The starting design is a 119-residue nanobody, modelled against a phasin domain-containing protein from Pseudomonadota.

Target: MHERLAHAGERVEAVKTELKITDAQLPAWNKFADTLVSAAKAMDETMKGNEMKMIQSGGEALPERLDGLAKMASKDTASLQAIKAALDPLYATFNDEQKKIADGMRIGPMGLM

Starting design: QVQLQESGGGLVQAGGSLRLSCAASGIIDGGDPMAWYRQTPGKQRERIAIIYSDGSTGYVDSVKGRFTISRDDAKNTMYLQMNSLIPEDTAVYYCNLSLMVAYLTLDFWGRGTQVTVSS

Here is the predicted structure of the unmutated complex.
Amino acid sequence: MHERLAHAGERVEAVKTELKITDAQLPAWNKFADTLVSAAKAMDETMKGNEMKMIQSGGEALPERLDGLAKMASKDTASLQAIKAALDPLYATFNDEQKKIADGMRIGPMGLM
Amino acid sequence: QVQLQESGGGLVQAGGSLRLSCAASGIIDGGDPMAWYRQTPGKQRERIAIIYSDGSTGYVDSVKGRFTISRDDAKNTMYLQMNSLIPEDTAVYYCNLSLMVAYLTLDFWGRGTQVTVSS
């Protein structure tokens, strides 16, 4: 997981290339890209924190596990909202080919959406 | 730029074997899942095998026990060993890489390689 943060910029650049982002689209792209990197950093910080808890505690009581899950869900919601807010103005500039590529992207860690 | 190229397809008699290869270039670190899909005319692509960065694998029932997915990280190459082939395995086989960044996943595809199993 921390390896994915170390390569977040390279991964974002690969997405830019595949979406065929033009020079005219760069300002909106850069805001979206920064949002993706910030989301990746937040995910990595959450995973490290949970990992340390698991190592130190050996397990938690059910109420604490539910509180932890609720906190992670709230962070996921905030990140997804930020990603959508940055995506909307960029997506509005996309041509049909770019929309097809973007619409083919999956959402979430398992790609279920 | 991520690029995937399949090889190893061809014509084979029922009961035979083939080994498909997928050479990957432009990948960032081998931490992304790779998979084999296949498609017959008039149907949607079906994922038949997947391999994750930790080496764990998954298969659909129709190929389980006959097909083996593997990966050589040093060569950035994924393989599909296909044994006991039957005519129903005839399809175009596609290599897939799922690039993940935050909550988004972008799929990359090879051009496909034809496998034809004659009775």

Residues are numbered sequentially along each chain, not by an antibody scheme. The binder's CDR3 lies between the target's helices and a loop near its C-terminus, with Y103 and L104 among mostly nonpolar side chains. Binder S98, T105 and D107 make polar contacts with target R106 in that loop. CDR1 rests against the first helix, where binder D29 and D32 form salt bridges with target R11. All structures and binding changes here are computed, and none is measured in the lab.

Introducing Y103I is predicted to lower binding sharply. The tyrosine in CDR3 lies against target A39, M43, D76, S79, L80 and I83 and hydrogen-bonds to D76. Isoleucine keeps M43, L80, I83 and the backbone hydrogen bond to target G108, but loses the rest. The site seems to need more reach or polarity than a short, branched hydrocarbon offers.

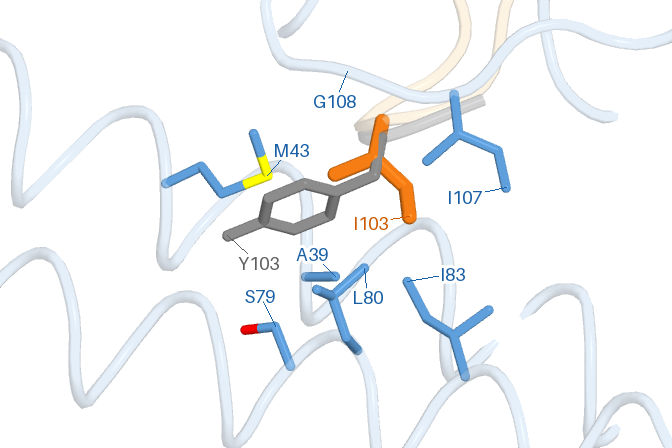
Y103I, with the old side chain in gray, the new one in orange and target residues, including M43, L80 and I83, in blue. Throughout, dashed lines are the polar contacts of just the one model drawn; the text follows the consensus of the predictions, so the two can differ.

Together, L104F and L106M leave the binder's predicted hold on the target tighter. In CDR3, F104 keeps the leucine's contacts with target F32, L36 and M105 and adds I83 and I107. M106 keeps target V15, E18 and M105 and extends to L19. A broader ring and a longer, flexible chain plausibly fill this nonpolar surface better, though the candidate cannot divide the credit. Both replacements carry forward in the current lead.

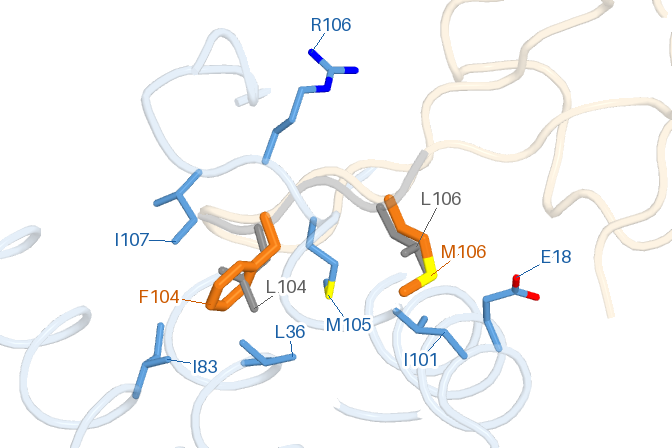
L104F and L106M, with target E18, L36, I83, M105 and I107.

The variant with D32I and S98T is expected to bind much worse than the current lead. The salt bridge from binder D32 to target R11 disappears, as does the hydrogen bond from binder S98 to target R106. The new side chains only graze those arginines, and the binder shifts position. Either lost interaction could be responsible.

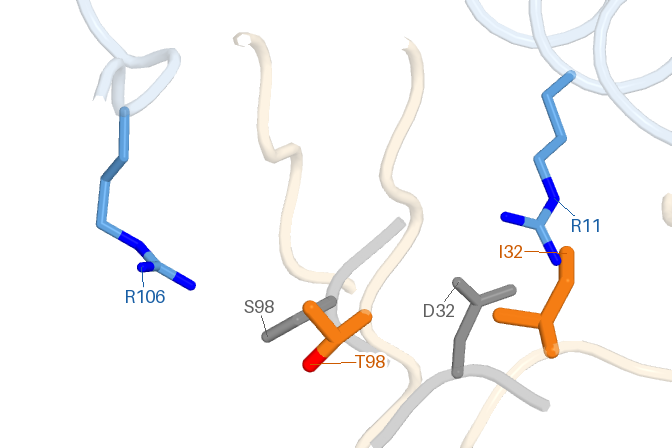
D32I and S98T, with target R11 and R106.

With M100I and M106V, the candidate is a worse predicted binder than the current lead. I100 keeps the backbone hydrogen bond to target R11 and touches R4. V106 retains target M105 but loses V15, E18 and L19. The valine's short reach is a likely cause, although it is not tested alone.

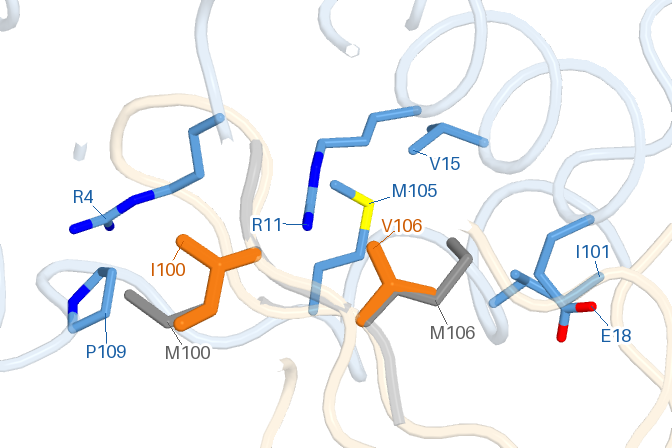
M100I and M106V, with target R4, R11, V15, E18 and M105.

Next come D32K and Y103W, which hurt predicted binding. Lysine puts a positive charge beside target R11, where aspartate made a salt bridge. Tryptophan still meets target M43, D76, L80 and I83 and adds P109, but gives up A39, S79 and the hydrogen bond to D76. Repulsion and the missing hydroxyl may both contribute.

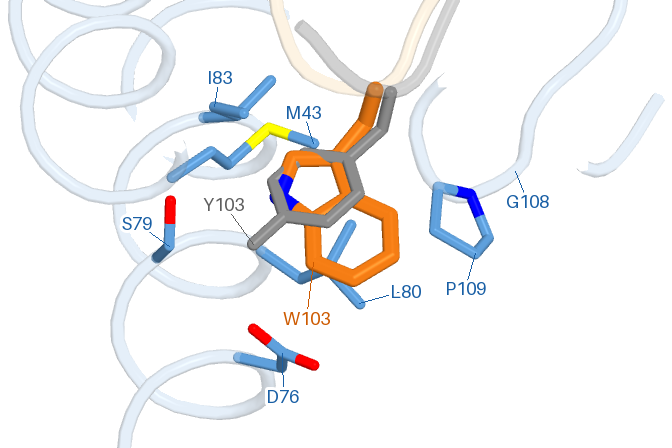
Y103W, with target M43, D76, L80, I83 and P109.

Introducing Y103E is expected to lower binding. Glutamate keeps target L80, I83 and the backbone bond to G108, but loses A39, M43 and S79 and brings a negative charge close to D76. That looks a poor match for a mostly nonpolar site with an acid at its edge. The contacts do not explain why it costs less than isoleucine did.

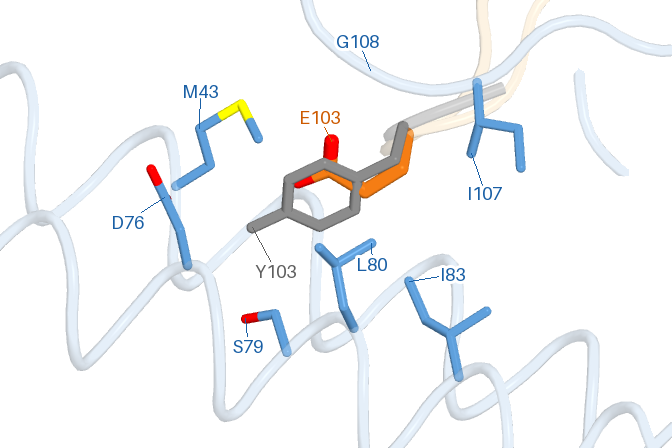
Y103E, with target M43, D76, L80 and I83.

D32Y leaves the modelled hold on the target far looser than the current lead's. The binder cannot be placed reliably, so there are no new contacts to interpret. Tyrosine lacks the charge that pairs D32 with target R11, and since this replacement comes alone, it points to the aspartate's importance.

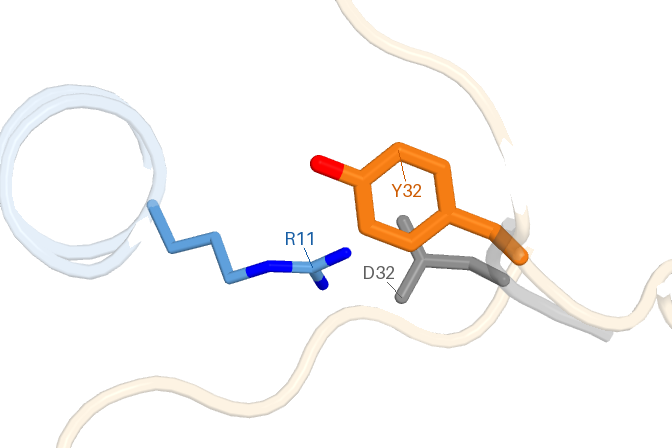
D32Y laid onto the earlier design's pose, with target R11.

The variant with D32F and S53W is predicted to bind far worse. Again the placement of the binder is uncertain. Phenylalanine removes the acid facing target R11, while tryptophan adds bulk at a CDR2 position that had no consistent contact with the target. Their effects cannot be separated.

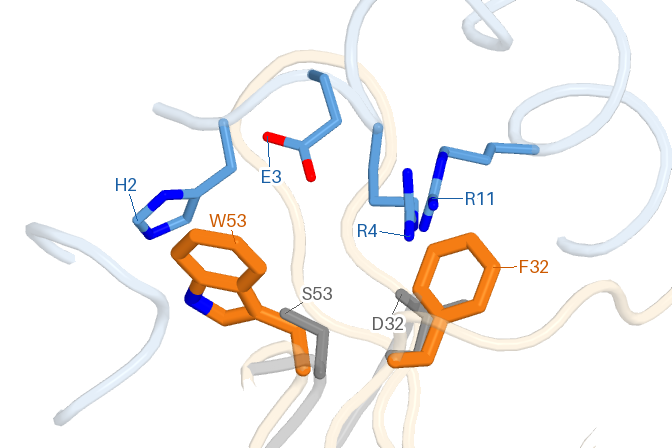
D32F and S53W laid onto the earlier design's pose, with target H2, E3, R4 and R11.

Against this target, the candidate with L99I and F108Y is a much worse predicted binder than the current lead. In CDR3, L99 only brushes target R11, A14 and V15, whereas I99 rests against R11. Y108 meets target E18 just as the phenylalanine did, and binder M106 loses target L19. These small changes do not account for so large a drop.

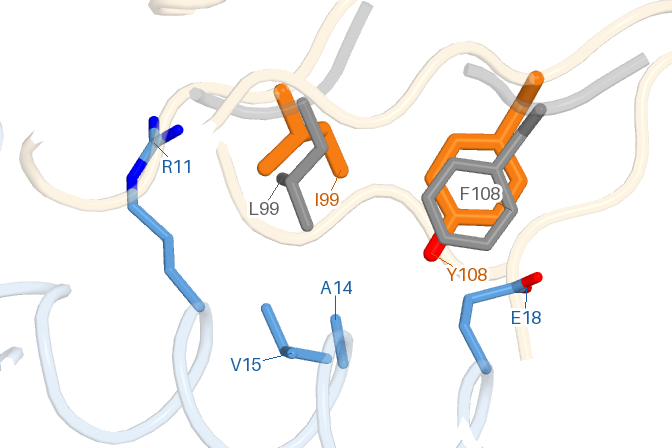
L99I and F108Y, with target R11, A14, V15 and E18.

Consider D32F with S98N, a pair that hurts predicted binding. F32 lies against target R11 but cannot form a salt bridge, and N98 hardly reaches target R106, losing the serine's hydrogen bond. A ring at position 32 can therefore be accommodated, but contact alone does not seem to make up for the polar interactions given up.

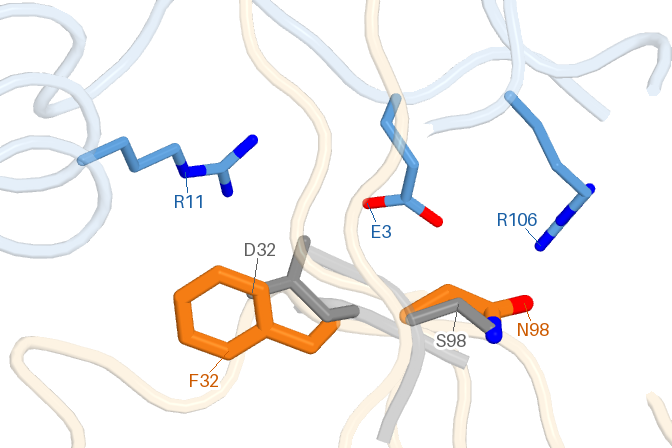
D32F and S98N, with target E3, R11 and R106.

Introducing I28P is predicted to raise binding. In CDR1, proline keeps the isoleucine's contacts with target E10 and R11 and lets go of H7. The neighboring binder D29 now makes backbone hydrogen bonds to E10 and R11 in place of its salt bridge, although its charge sits close to that of E10. Proline restricts the backbone and may hold the loop in a shape that suits this helix. P28 joins F104 and M106 in the current lead.

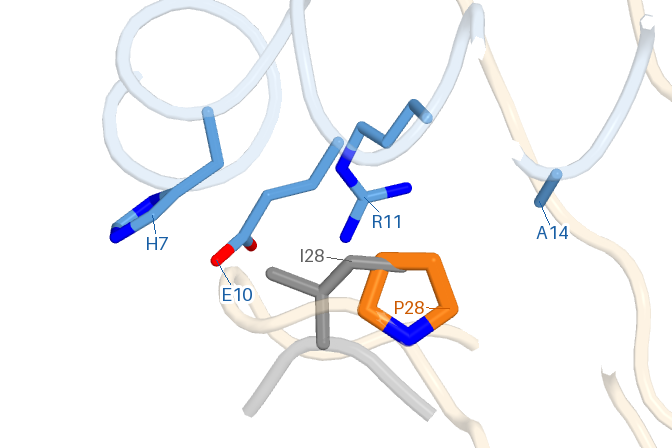
I28P, with target H7, E10, R11 and A14.

M106L, a return to the starting residue, leaves the predicted hold looser. Leucine still meets target V15, E18 and M105 but falls short of L19. This isolates one half of the earlier pair and shows that methionine contributes in the current lead, perhaps through its length and flexibility. The separate worth of F104 remains unknown.

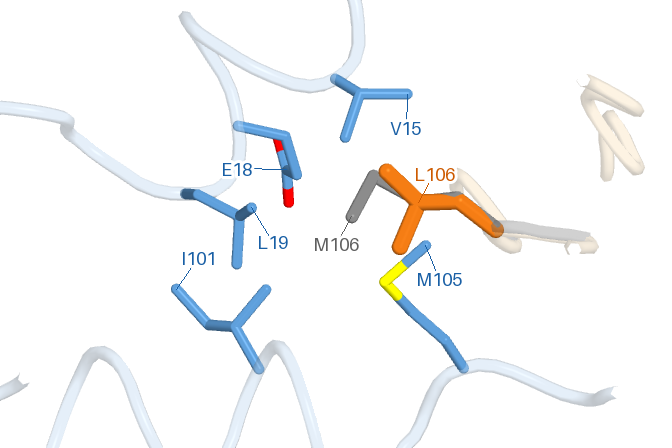
M106L, with target V15, E18, L19 and M105.

The M100D variant is expected to bind about as well as the current lead. Methionine lies against target R4 and M110, while aspartate trades those contacts for a salt bridge with R4 and keeps the backbone hydrogen bond to R11. The exchange seems roughly even. Binder M106 also loses target L19 here, so that contact is probably not the whole of its advantage. M100 stays.

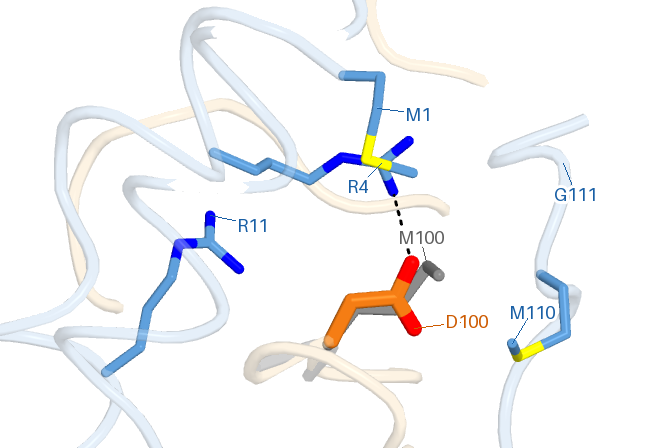
M100D, with target R4, R11 and M110.

With G31S and A102I, the candidate is a worse predicted binder than the current lead. In CDR1, S31 keeps the backbone bond to target R4 and adds a hydrogen bond to R11. In CDR3, I102 meets target A39, A40 and M110 instead of L36. Meanwhile binder D29 swaps its backbone bonds for a salt bridge with R11, and Y103 loses target A39. The larger side chains may gain contacts at their neighbors' expense.

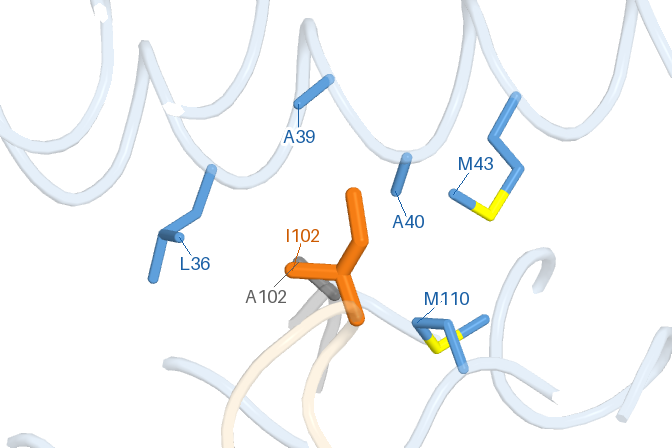
A102I, with target L36, A39, A40, M43 and M110.

Now take P28L with L99I, which hurts predicted binding. L28 touches target E10 but no longer R11, while position 99 meets R11 as before. Binder D29 regains its salt bridge but loses its backbone bonds to E10 and R11, and M100 loses its own to R11. This fits a role for proline in shaping CDR1, though L99I may share the cost.

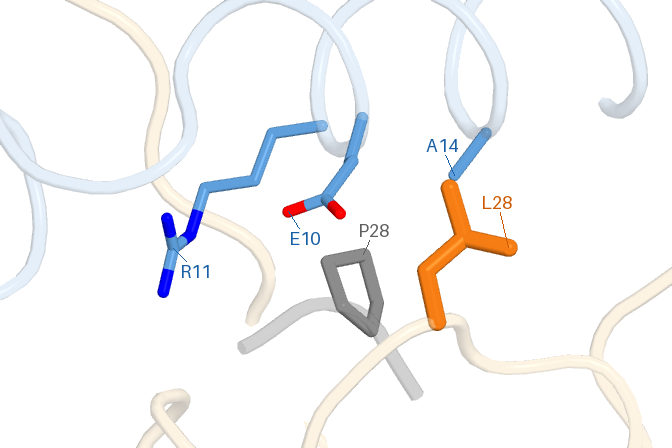
P28L, with target E10, R11 and A14.

Introducing P28T and M106L is predicted to lower binding steeply. T28 only skims target H7 and E10, and binder D29 again exchanges its backbone bonds for the salt bridge. L106 again misses target L19. The drop is larger than with M106L alone, which suggests that removing the proline carries a cost of its own.

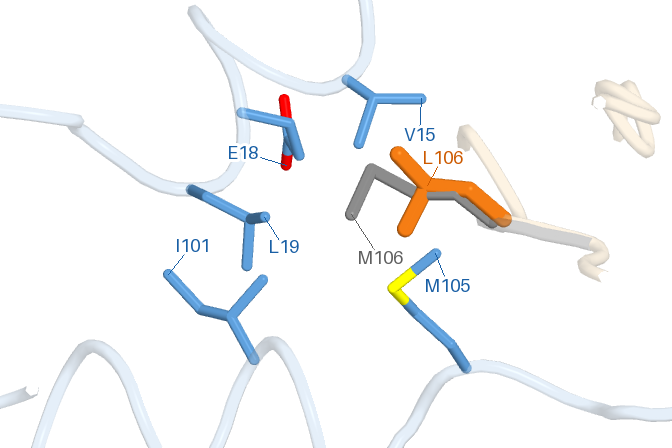
M106L, with target V15, E18, L19 and M105.

Y103G leaves the computed hold on the target much looser. Only the backbone bond to target G108 survives at this position, and the neighboring binder F104 loses target F32. Glycine leaves the tyrosine's site empty and may also make the loop more flexible. The backbone bond alone appears insufficient.

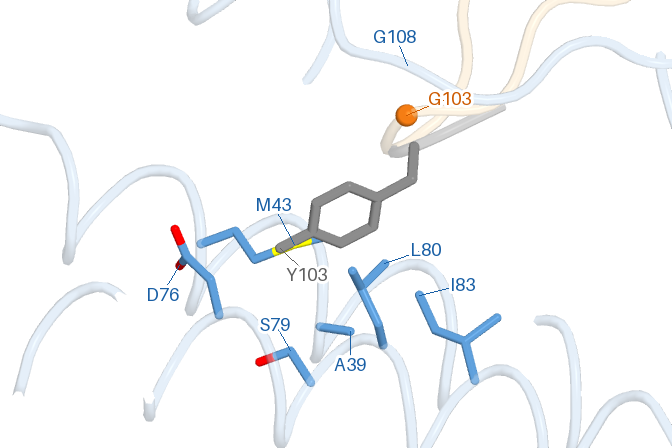
Y103G, with target A39, M43, D76, S79, L80 and I83.

The L99F variant is predicted to bind worse than the current lead. The ring keeps target R11 and adds A14. Elsewhere, binder Q1 loses target T17, D29 loses its backbone bond to R11, and M106 loses L19. The added bulk may nudge the binder out of its fit along the first helix.

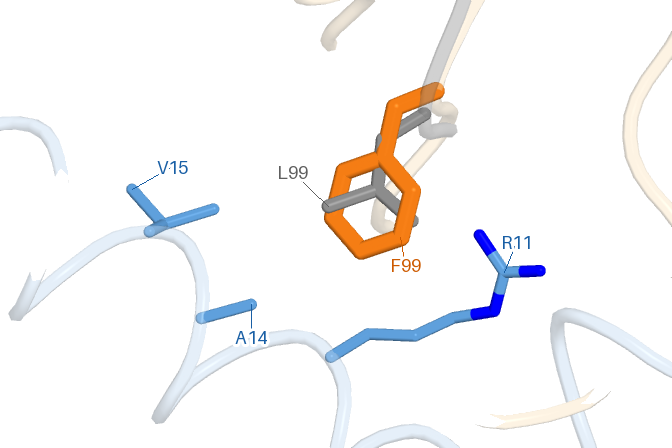
L99F, with target R11, A14 and V15.

The candidate with D32N and V101I is a worse predicted binder than the current lead. Asparagine is close to aspartate in shape, but offers target R11 only a neutral hydrogen bond. Binder I101 leaves R11 for target A8, V12 and L36. The lost charge fits the other results at position 32, although V101I could also contribute.

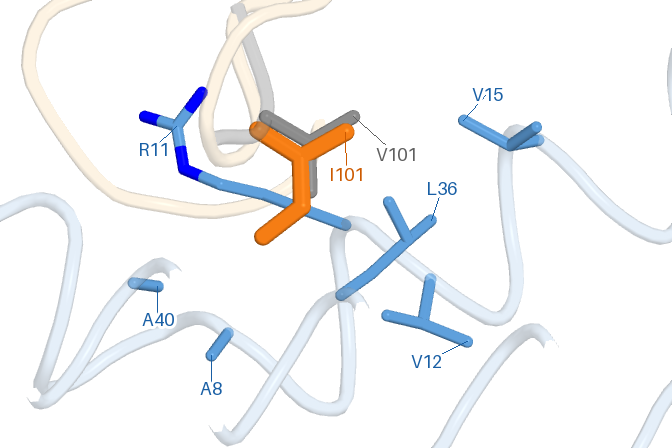
V101I, with target A8, R11, V12, V15 and L36.

The best design overall carries I28P, L104F and L106M. It is predicted to bind better than the start, and its interface is modelled with confidence.

Final design: QVQLQESGGGLVQAGGSLRLSCAASGIPDGGDPMAWYRQTPGKQRERIAIIYSDGSTGYVDSVKGRFTISRDDAKNTMYLQMNSLIPEDTAVYYCNLSLMVAYFTMDFWGRGTQVTVSS

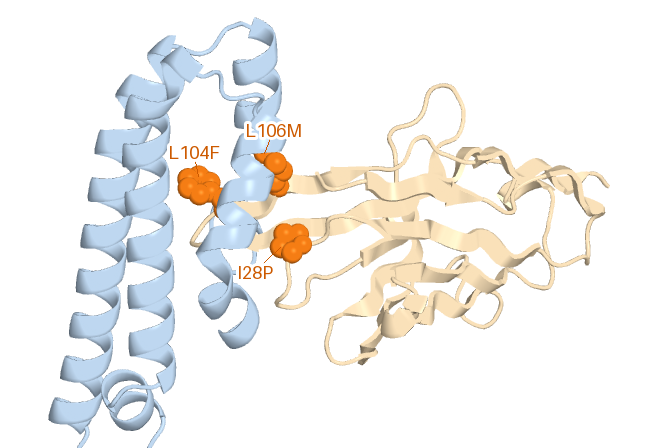
The final complex, with the target in pale blue, the binder in pale orange and the side chains that differ from the start as orange spheres.

For this target, the predictions favor a CDR3 that fills the nonpolar surface between the helices and the C-terminal loop. Binder position 103 does best with tyrosine, whose ring lies by target M43, L80 and I83 and which hydrogen-bonds to D76. Position 106 prefers methionine to leucine beside target V15, E18 and L19. Phenylalanine at 104 sits well among target F32, L36 and I107, though it is only tested as part of a pair.

Around target R11, the predictions favor aspartate at binder position 32, proline at 28 and leucine at 99, while 100 accepts either methionine or aspartate. S98, T105 and D107 supply the polar contacts to target R106, but none is varied alone. The changes to avoid are a neutral or positive residue at 32, a small or acidic one at 103, a shorter chain at 106, and added bulk that gains a local contact while disturbing the backbone hydrogen bonds to the first helix.